# Side-chain changes in a minibinder against a MarR-type protein

The target is an HTH marR-type domain-containing protein from Litorimonas.

Target sequence: MSATETIFAPRLVAVTDCPRPQPKKPSRDRQSRKDSLAFWHRVTLQTVRSDAPDLSARQLAMLMTIYLEDGPHTVRSLAKHLDVTKAAISRATDSLCKIGYIERKPDHRDKRSVILARTSAGIHFLSEFADIIQSERS

Starting minibinder: GIEELARIVKEAIERVLDASAEAVNLAIEAYFLVKNAKNSEDAEELEKEIKKIIKAIKKALEKEKKQ

Predicted starting complex, target first:
Amino acid sequence: MSATETIFAPRLVAVTDCPRPQPKKPSRDRQSRKDSLAFWHRVTLQTVRSDAPDLSARQLAMLMTIYLEDGPHTVRSLAKHLDVTKAAISRATDSLCKIGYIERKPDHRDKRSVILARTSAGIHFLSEFADIIQSERS
Amino acid sequence: GIEELARIVKEAIERVLDASAEAVNLAIEAYFLVKNAKNSEDAEELEKEIKKIIKAIKKALEKEKKQ
């Protein structure tokens, strides 16, 4: 088993039914799925071409959860939210802290826990990532 | 001008770090618009939108202070 990250792998392994209310009328034919893959291909291509650090799918999902959902965020809550082990979250936390996209702060409600906090660098990264997504959407 | 709005947005970003996800989303949008205004033919229109978002950020932060 390799420790190599799979960046943006289209892993739809959660066969869970995760309904997302959307205003548009989604199509399920082959052309619509092809267009969706082509869109994501362009996004990932532009992401790789950027100077930003490569993030694994887990790291990106974790980062977006911390910024786009209300806190507090902890290793335990993120492990539950992403349905992965706390060890995997801890390793992703170390990586995100090293590049400066999150930081650890004391959790005054639970001394055995730390809060995974946002940084300005993380906001800048996510703003640029959103720009890439929007620019590739036609 | 756009340089003054960029300074205000930079300060707002620091204030939203401990705030709600709503405030963070507004700051992400504001940063994007400031970046695009520097390279846009429609800088005046973008500046109006940036001012609207700055006002929305301040309103969100004030609401959250009341806890």

Every structure and binding effect described here was computed, and none was measured.

## The binder's first two helices and their connecting loop

Trial 1 made two substitutions in the binder's second helix, Ile28→Tyr and Lys35→Arg. Ile28 had rested against the target's Leu126 and Ser127, while Lys35 formed a salt bridge with its Glu128. The pair was predicted to reduce affinity sharply. No reliable bound structure emerged, leaving the cause open, and the starting design remained the template, the best so far.

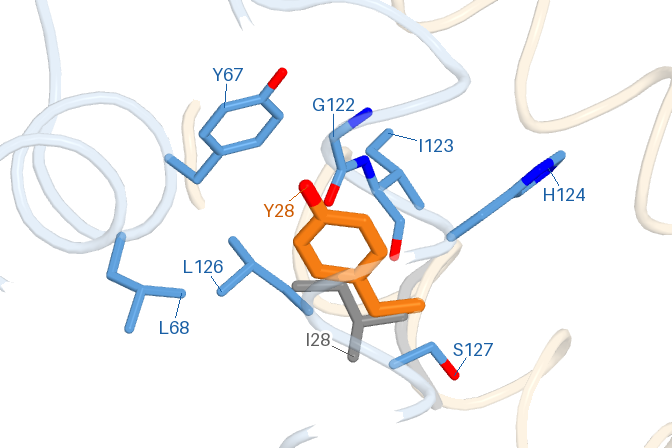
Ile28→Tyr, overlaid on the template's pose near target Leu126 and Ser127, with the old side chain gray, the new one orange and target residues blue. Here and below, any dashes link polar atoms that lie close in one sampled model; the text counts only contacts that most of the models share.

Trial 2 combined Glu14→Arg, Leu17→Ile, Ala19→Pro and Ile28→Thr. Glu14 had hydrogen-bonded to the target's Ser120, and both Leu17 and Ala19 had backbone hydrogen bonds with its Arg118. Expected binding was far weaker than the template's, with no dependable pose. Proline lacks a backbone NH and may have disturbed the loop, though any of the substitutions could have contributed.

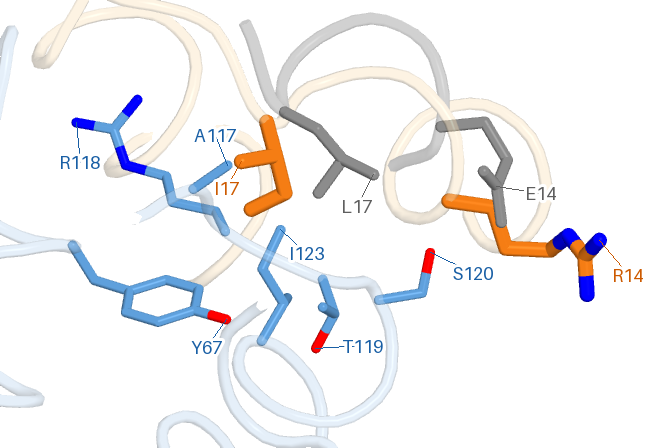
Leu17→Ile and Glu14→Arg, overlaid on the template's pose near target Arg118, Thr119 and Ser120.

Trial 3 paired Leu17→Gln with Val24→Trp. Leu17 had nestled against the target's Arg118, Thr119 and Ile123, and Val24 against its Tyr67 and Arg118. In the model, this variant bound much less strongly and could not be placed with confidence. Lost hydrophobic contact at 17 or crowding at 24 would be plausible causes.

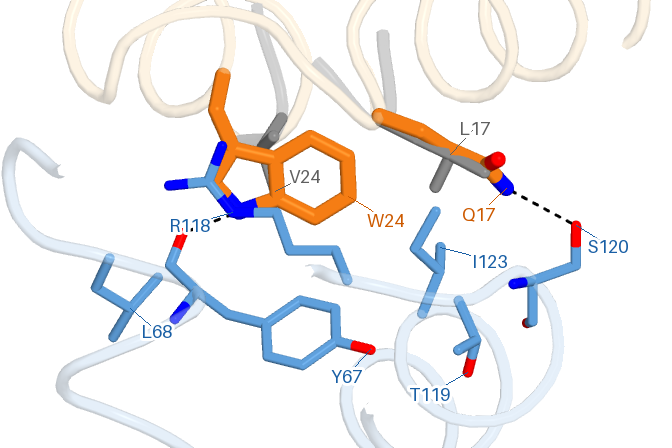
Leu17→Gln and Val24→Trp beside target Tyr67, Arg118 and Ile123.

Trial 4 tried Leu17→Ser, Ala19→Ser, Ala21→Gln and Ile28→Thr. Ala21, the newly varied position, had sat against the target's Leu68, Glu69 and Asp70. The prediction was much worse binding, with no settled pose. Making all these side chains polar may have stripped away too much hydrophobic surface.

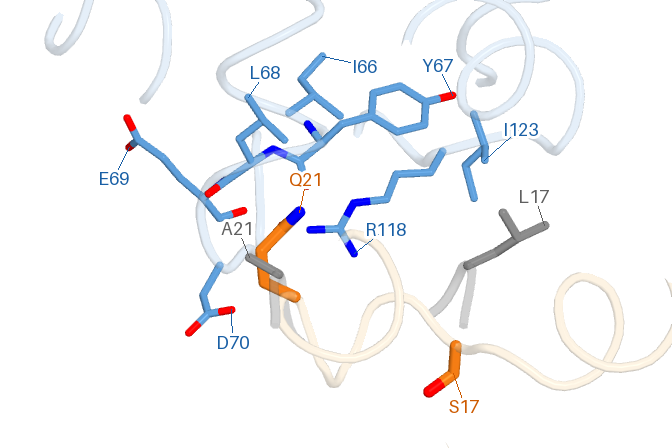
Ala21→Gln and Leu17→Ser, overlaid on the template's pose near target Leu68, Asp70 and Arg118.

Trial 5 brought in Asn25→Gln and Ile28→Phe. Asn25 had only grazed the target's Leu68, and Ile28 had a backbone hydrogen bond with its Ser127. Computed binding was essentially unaltered, so the template stayed. Gln25 leaned on Leu68, Phe28 added contact with the target's Tyr67, Leu68 and Ile123, and binder Tyr31 gained a hydrogen bond to target Glu128. However, the backbone bonds from binder positions 28 and 32 to Ser127 disappeared, as did binder Ile13's contact with target Ser120. Gains and losses may have cancelled.

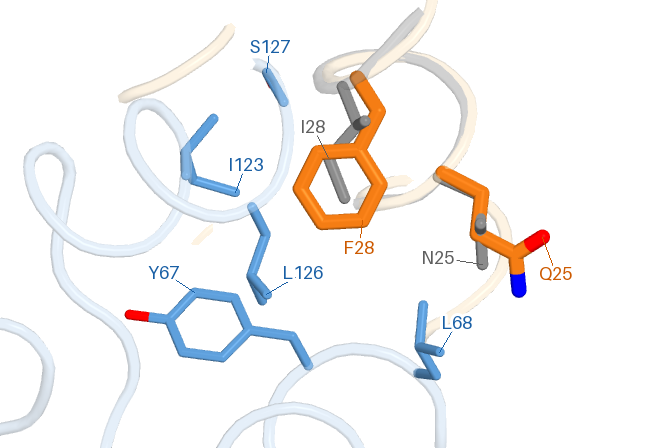
Ile28→Phe and Asn25→Gln with target Tyr67, Leu68, Ile123 and Leu126.

Trial 6 combined Ile13→Arg, Val24→Asp, Ile28→Leu and Phe32→Ile. Ile13 had lain against the target's Ser120 and Ile123, and Phe32 against its Asp131. Together these made for a much worse predicted binder, lacking a trustworthy pose. Burying charges at 13 and 24 could have been costly, but neither was tested alone.

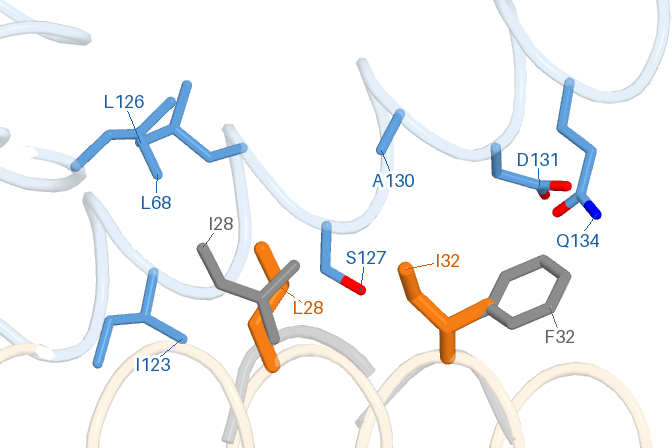
Ile28→Leu and Phe32→Ile, overlaid on the template's pose near target Leu126, Ser127 and Asp131.

Trial 7 made Leu17→Ile and Ala19→Ile, at the residues whose backbones held the target's Arg118. Modelled affinity fell steeply, and the docking was uncertain. Isoleucine branches close to the backbone, so it may have strained this turn despite being hydrophobic.

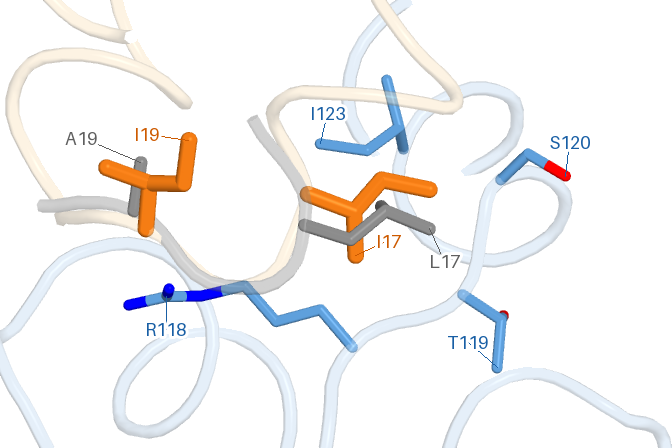
Leu17→Ile and Ala19→Ile near target Arg118, Thr119 and Ile123.

## Around the target's Asp70 and His124

Trial 8 paired Lys10→Glu with Ala21→Ser. Lys10 had no lasting contact with the target, while Ala21 had a backbone hydrogen bond with the target's Asp70. Binding was expected to be stronger, and this variant became the template. Glu10 hydrogen-bonded to the target's His124, and Ser21 kept the backbone bond while adding a side-chain bond to Asp70. Serine's hydroxyl probably suited that acid without demanding much room, though the gain belonged to the pair.

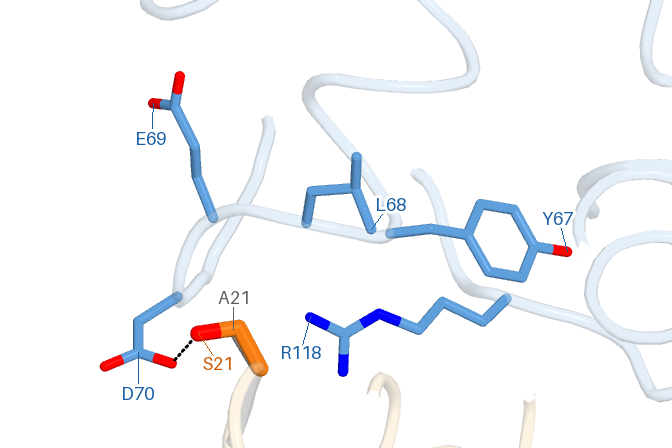
Ala21→Ser beside target Leu68, Glu69 and Asp70.

Trial 9 tried Val16→Thr, Ser20→Val, Val24→Ile and Tyr31→Gln. Val16 and Ser20 had merely brushed the target around Arg118, Val24 had touched Tyr67 and Arg118, and Tyr31 had lain along the target's His124 and Ser127. The variant was predicted to bind far less strongly. Without a credible pose, there were no contacts to explain why.

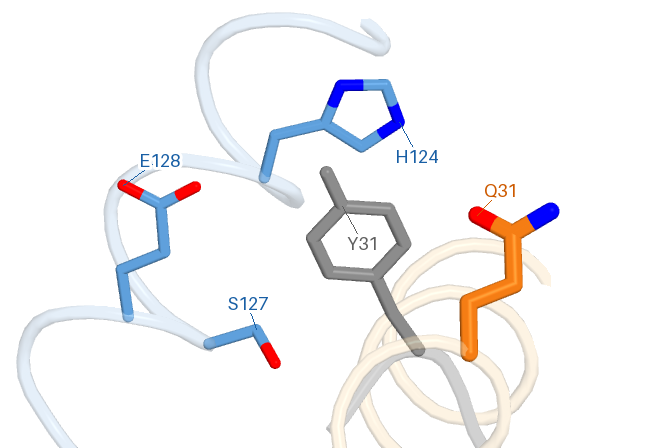
Tyr31→Gln, overlaid on the template's pose near target His124, Ser127 and Glu128.

Trial 10 shortened two residues that met the target's His124, through Glu10→Asp and Tyr31→His. This variant came out worse in predicted binding. His31 kept tyrosine's neighbors and hydrogen-bonded to the target's Ser127, but Asp10 made no steady contact. Aspartate was probably too short to reach His124, and the smaller ring may also have mattered.

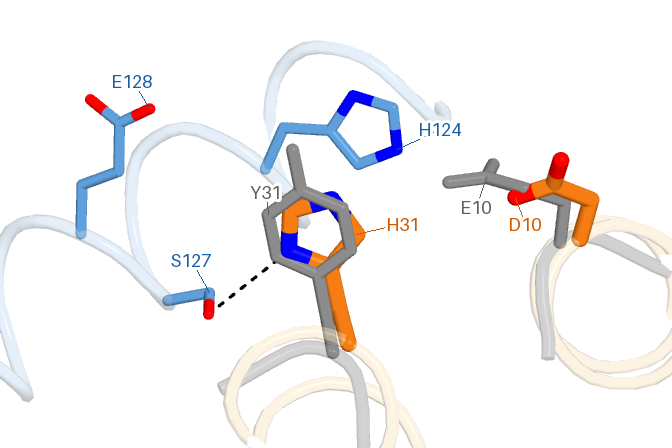
Tyr31→His and Glu10→Asp with target His124, Ser127 and Glu128.

## The target's Glu128 and Asp131, and the binder's first helix

Trial 11 changed only Phe32→Arg. The phenyl ring had rested on the target's Asp131, with a backbone hydrogen bond linking the residue to its Ser127. The substitution produced much tighter computed binding and was carried forward. Arg32 stretched along the target's Ala130, Asp131 and Gln134 and formed a salt bridge with Asp131. The backbone bond was gone, but giving the acid a positive partner apparently more than compensated.

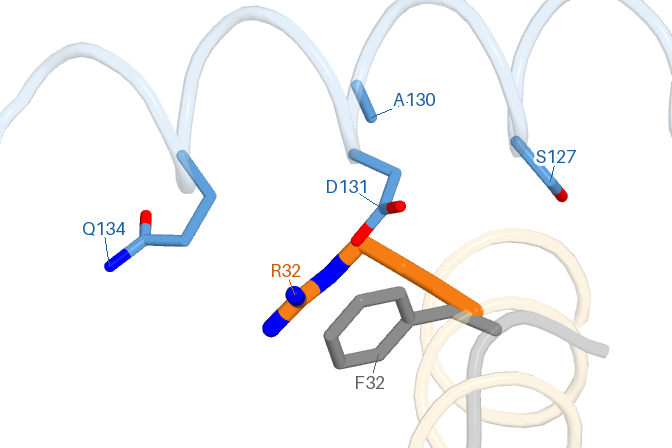
Phe32→Arg with target Ala130, Asp131 and Gln134.

Trial 12 combined Ile13→Ala, Leu17→Asn, Tyr31→Trp and Lys35→Gln. Ile13 and Leu17 had covered the target's Ile123, Tyr31 had met its His124, and Lys35 had paired with its Glu128. The result was a far poorer predicted binder with no well-defined pose. Giving up hydrophobic cover and a charge pair together may have been too much.

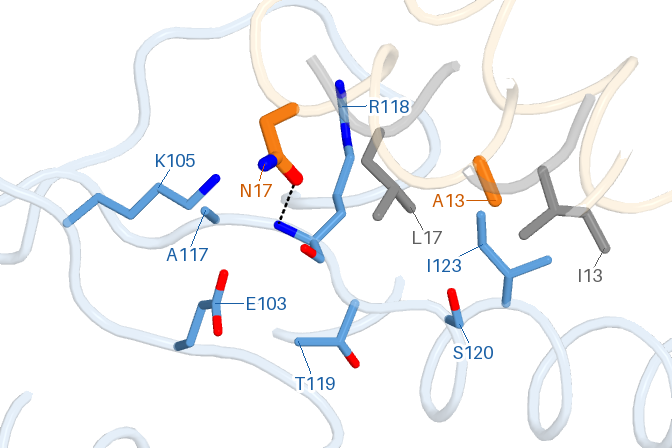
Leu17→Asn and Ile13→Ala near target Arg118, Ser120 and Ile123.

Trial 13 made Ile8→Glu, at a first-helix position with no persistent target contact. The change was affinity-neutral in the model and was not kept. Glu8 also stayed clear of the target, which probably explains the indifference.

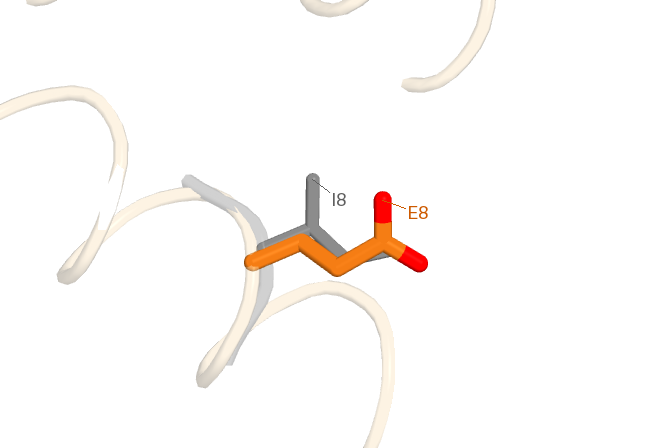
Ile8→Glu, with no target residue close enough to draw.

## Along the target's helix from Ile123 to Asp131

Trial 14 brought together Ile28→Met, Lys35→Arg, Asn36→Arg and Ala56→Glu. Ile28 had touched the target's Leu126 and Ser127, Lys35 had paired with its Glu128, and Asn36 had hydrogen-bonded to its Asp131. Ala56, in the binder's third helix, had no steady contact. Expected binding was stronger than the template's, and all four substitutions were adopted.

Met28 settled among the target's Tyr67, Ile123 and Leu126, and Arg35 formed salt bridges with both Glu128 and Asp131. Binder Tyr31 gained a hydrogen bond to Glu128, and Arg32 now touched Ser127, while Arg36 and Glu56 made no lasting contact. Methionine's flexibility and arginine's reach are plausible explanations, though neither was isolated. Arg35's presence here also casts suspicion on Tyr28 in trial 1.

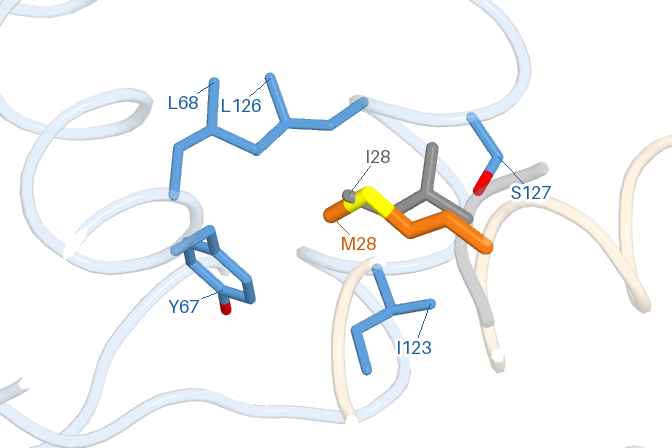
Ile28→Met among target Tyr67, Ile123 and Leu126.

Trial 15 tested Met28→Trp alone, replacing the side chain that lay among the target's Tyr67, Ile123 and Leu126. The variant was modelled to bind much less strongly. Trp28 touched the target's Leu68 and Leu126 and made a backbone bond to Ser127, but lost Tyr67 and Ile123. Binder Val24 also left Tyr67, and binder Tyr31 and Arg35 lost their bonds to target Glu128. Phenylalanine had been tolerated here, so the larger indole probably exceeded the available space and shifted the helix.

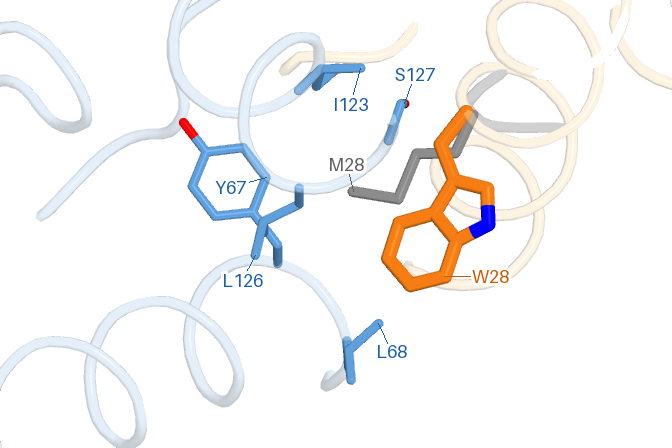
Met28→Trp with target Tyr67, Leu68, Ile123 and Leu126.

Trial 16 combined Glu14→Arg, Leu17→Phe, Asp18→Glu and Ala19→Phe. Glu14 had bonded to the target's Ser120, Leu17 and Ala19 had held its Arg118, and Asp18 by now only skimmed that arginine. Predicted binding was much worse, with no convincing pose. The added rings may have crowded the turn, or the charge reversal at 14 may have hurt.

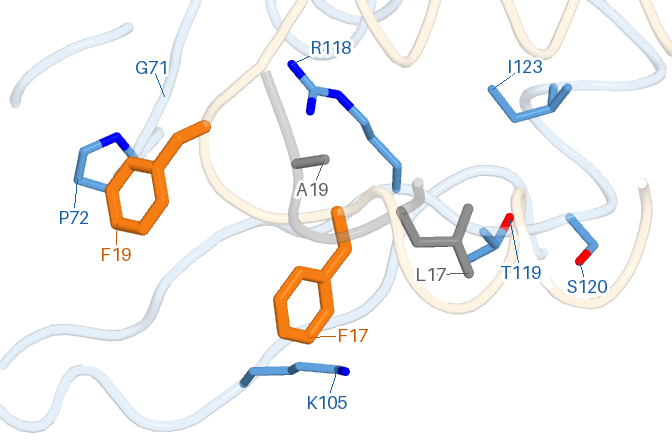
Leu17→Phe and Ala19→Phe near target Arg118, Thr119 and Ile123.

Trial 17 made Tyr31→Arg. The tyrosine had lain against the target's His124 and Ser127 and hydrogen-bonded to its Glu128. The substitution produced weaker computed binding. Arg31 kept those neighbors and made a salt bridge with Glu128, but binder Met28 lost the target's Tyr67 and Ile123 while gaining a backbone bond to Ser127. The new charge pair apparently could not repay the lost hydrophobic contact.

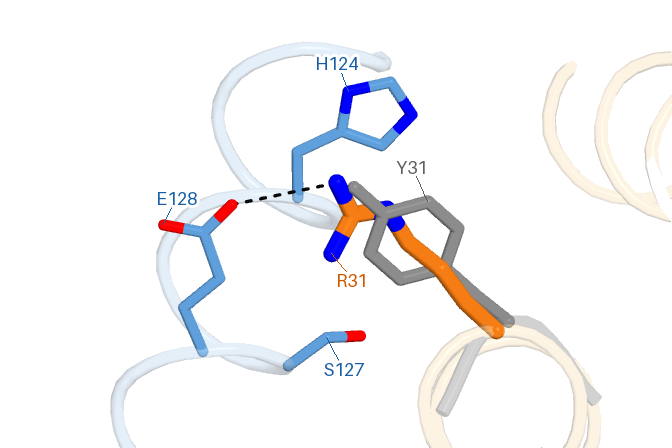
Tyr31→Arg with target His124, Ser127 and Glu128.

## What this target wants from a binder

The best design came from trial 14 and carried Lys10→Glu, Ala21→Ser, Ile28→Met, Phe32→Arg, Lys35→Arg, Asn36→Arg and Ala56→Glu. It was predicted to bind far better than the starting design, with a confidently modelled interface.

Final minibinder: GIEELARIVEEAIERVLDASSEAVNLAMEAYRLVRRAKNSEDAEELEKEIKKIIKEIKKALEKEKKQ

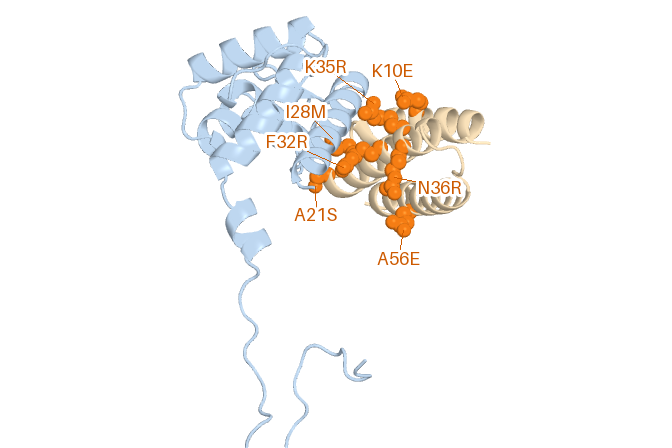
The final complex, with the target pale blue, the binder pale orange and side chains that differ from the start as orange spheres.

The predictions favor a hydrophobic center, with binder Ile13, Leu17, Val24 and Met28 covering the target's Tyr67, Arg118, Ile123 and Leu126. Around it they favor well-matched polar groups: binder Glu10 for target His124, Glu14 for Ser120, a small Ser21 for Asp70, and Tyr31 for Glu128. The target's Glu128 and Asp131 suit long, positive side chains at binder positions 32 and 35, with Arg32 the best-supported choice.

The predictions argue against tryptophan at 28 and arginine at 31, and more tentatively against shortening Glu10. They also favor preserving Leu17 and Ala19, whose backbones hold the target's Arg118. Every variant that altered either fared far worse, although always with other substitutions alongside.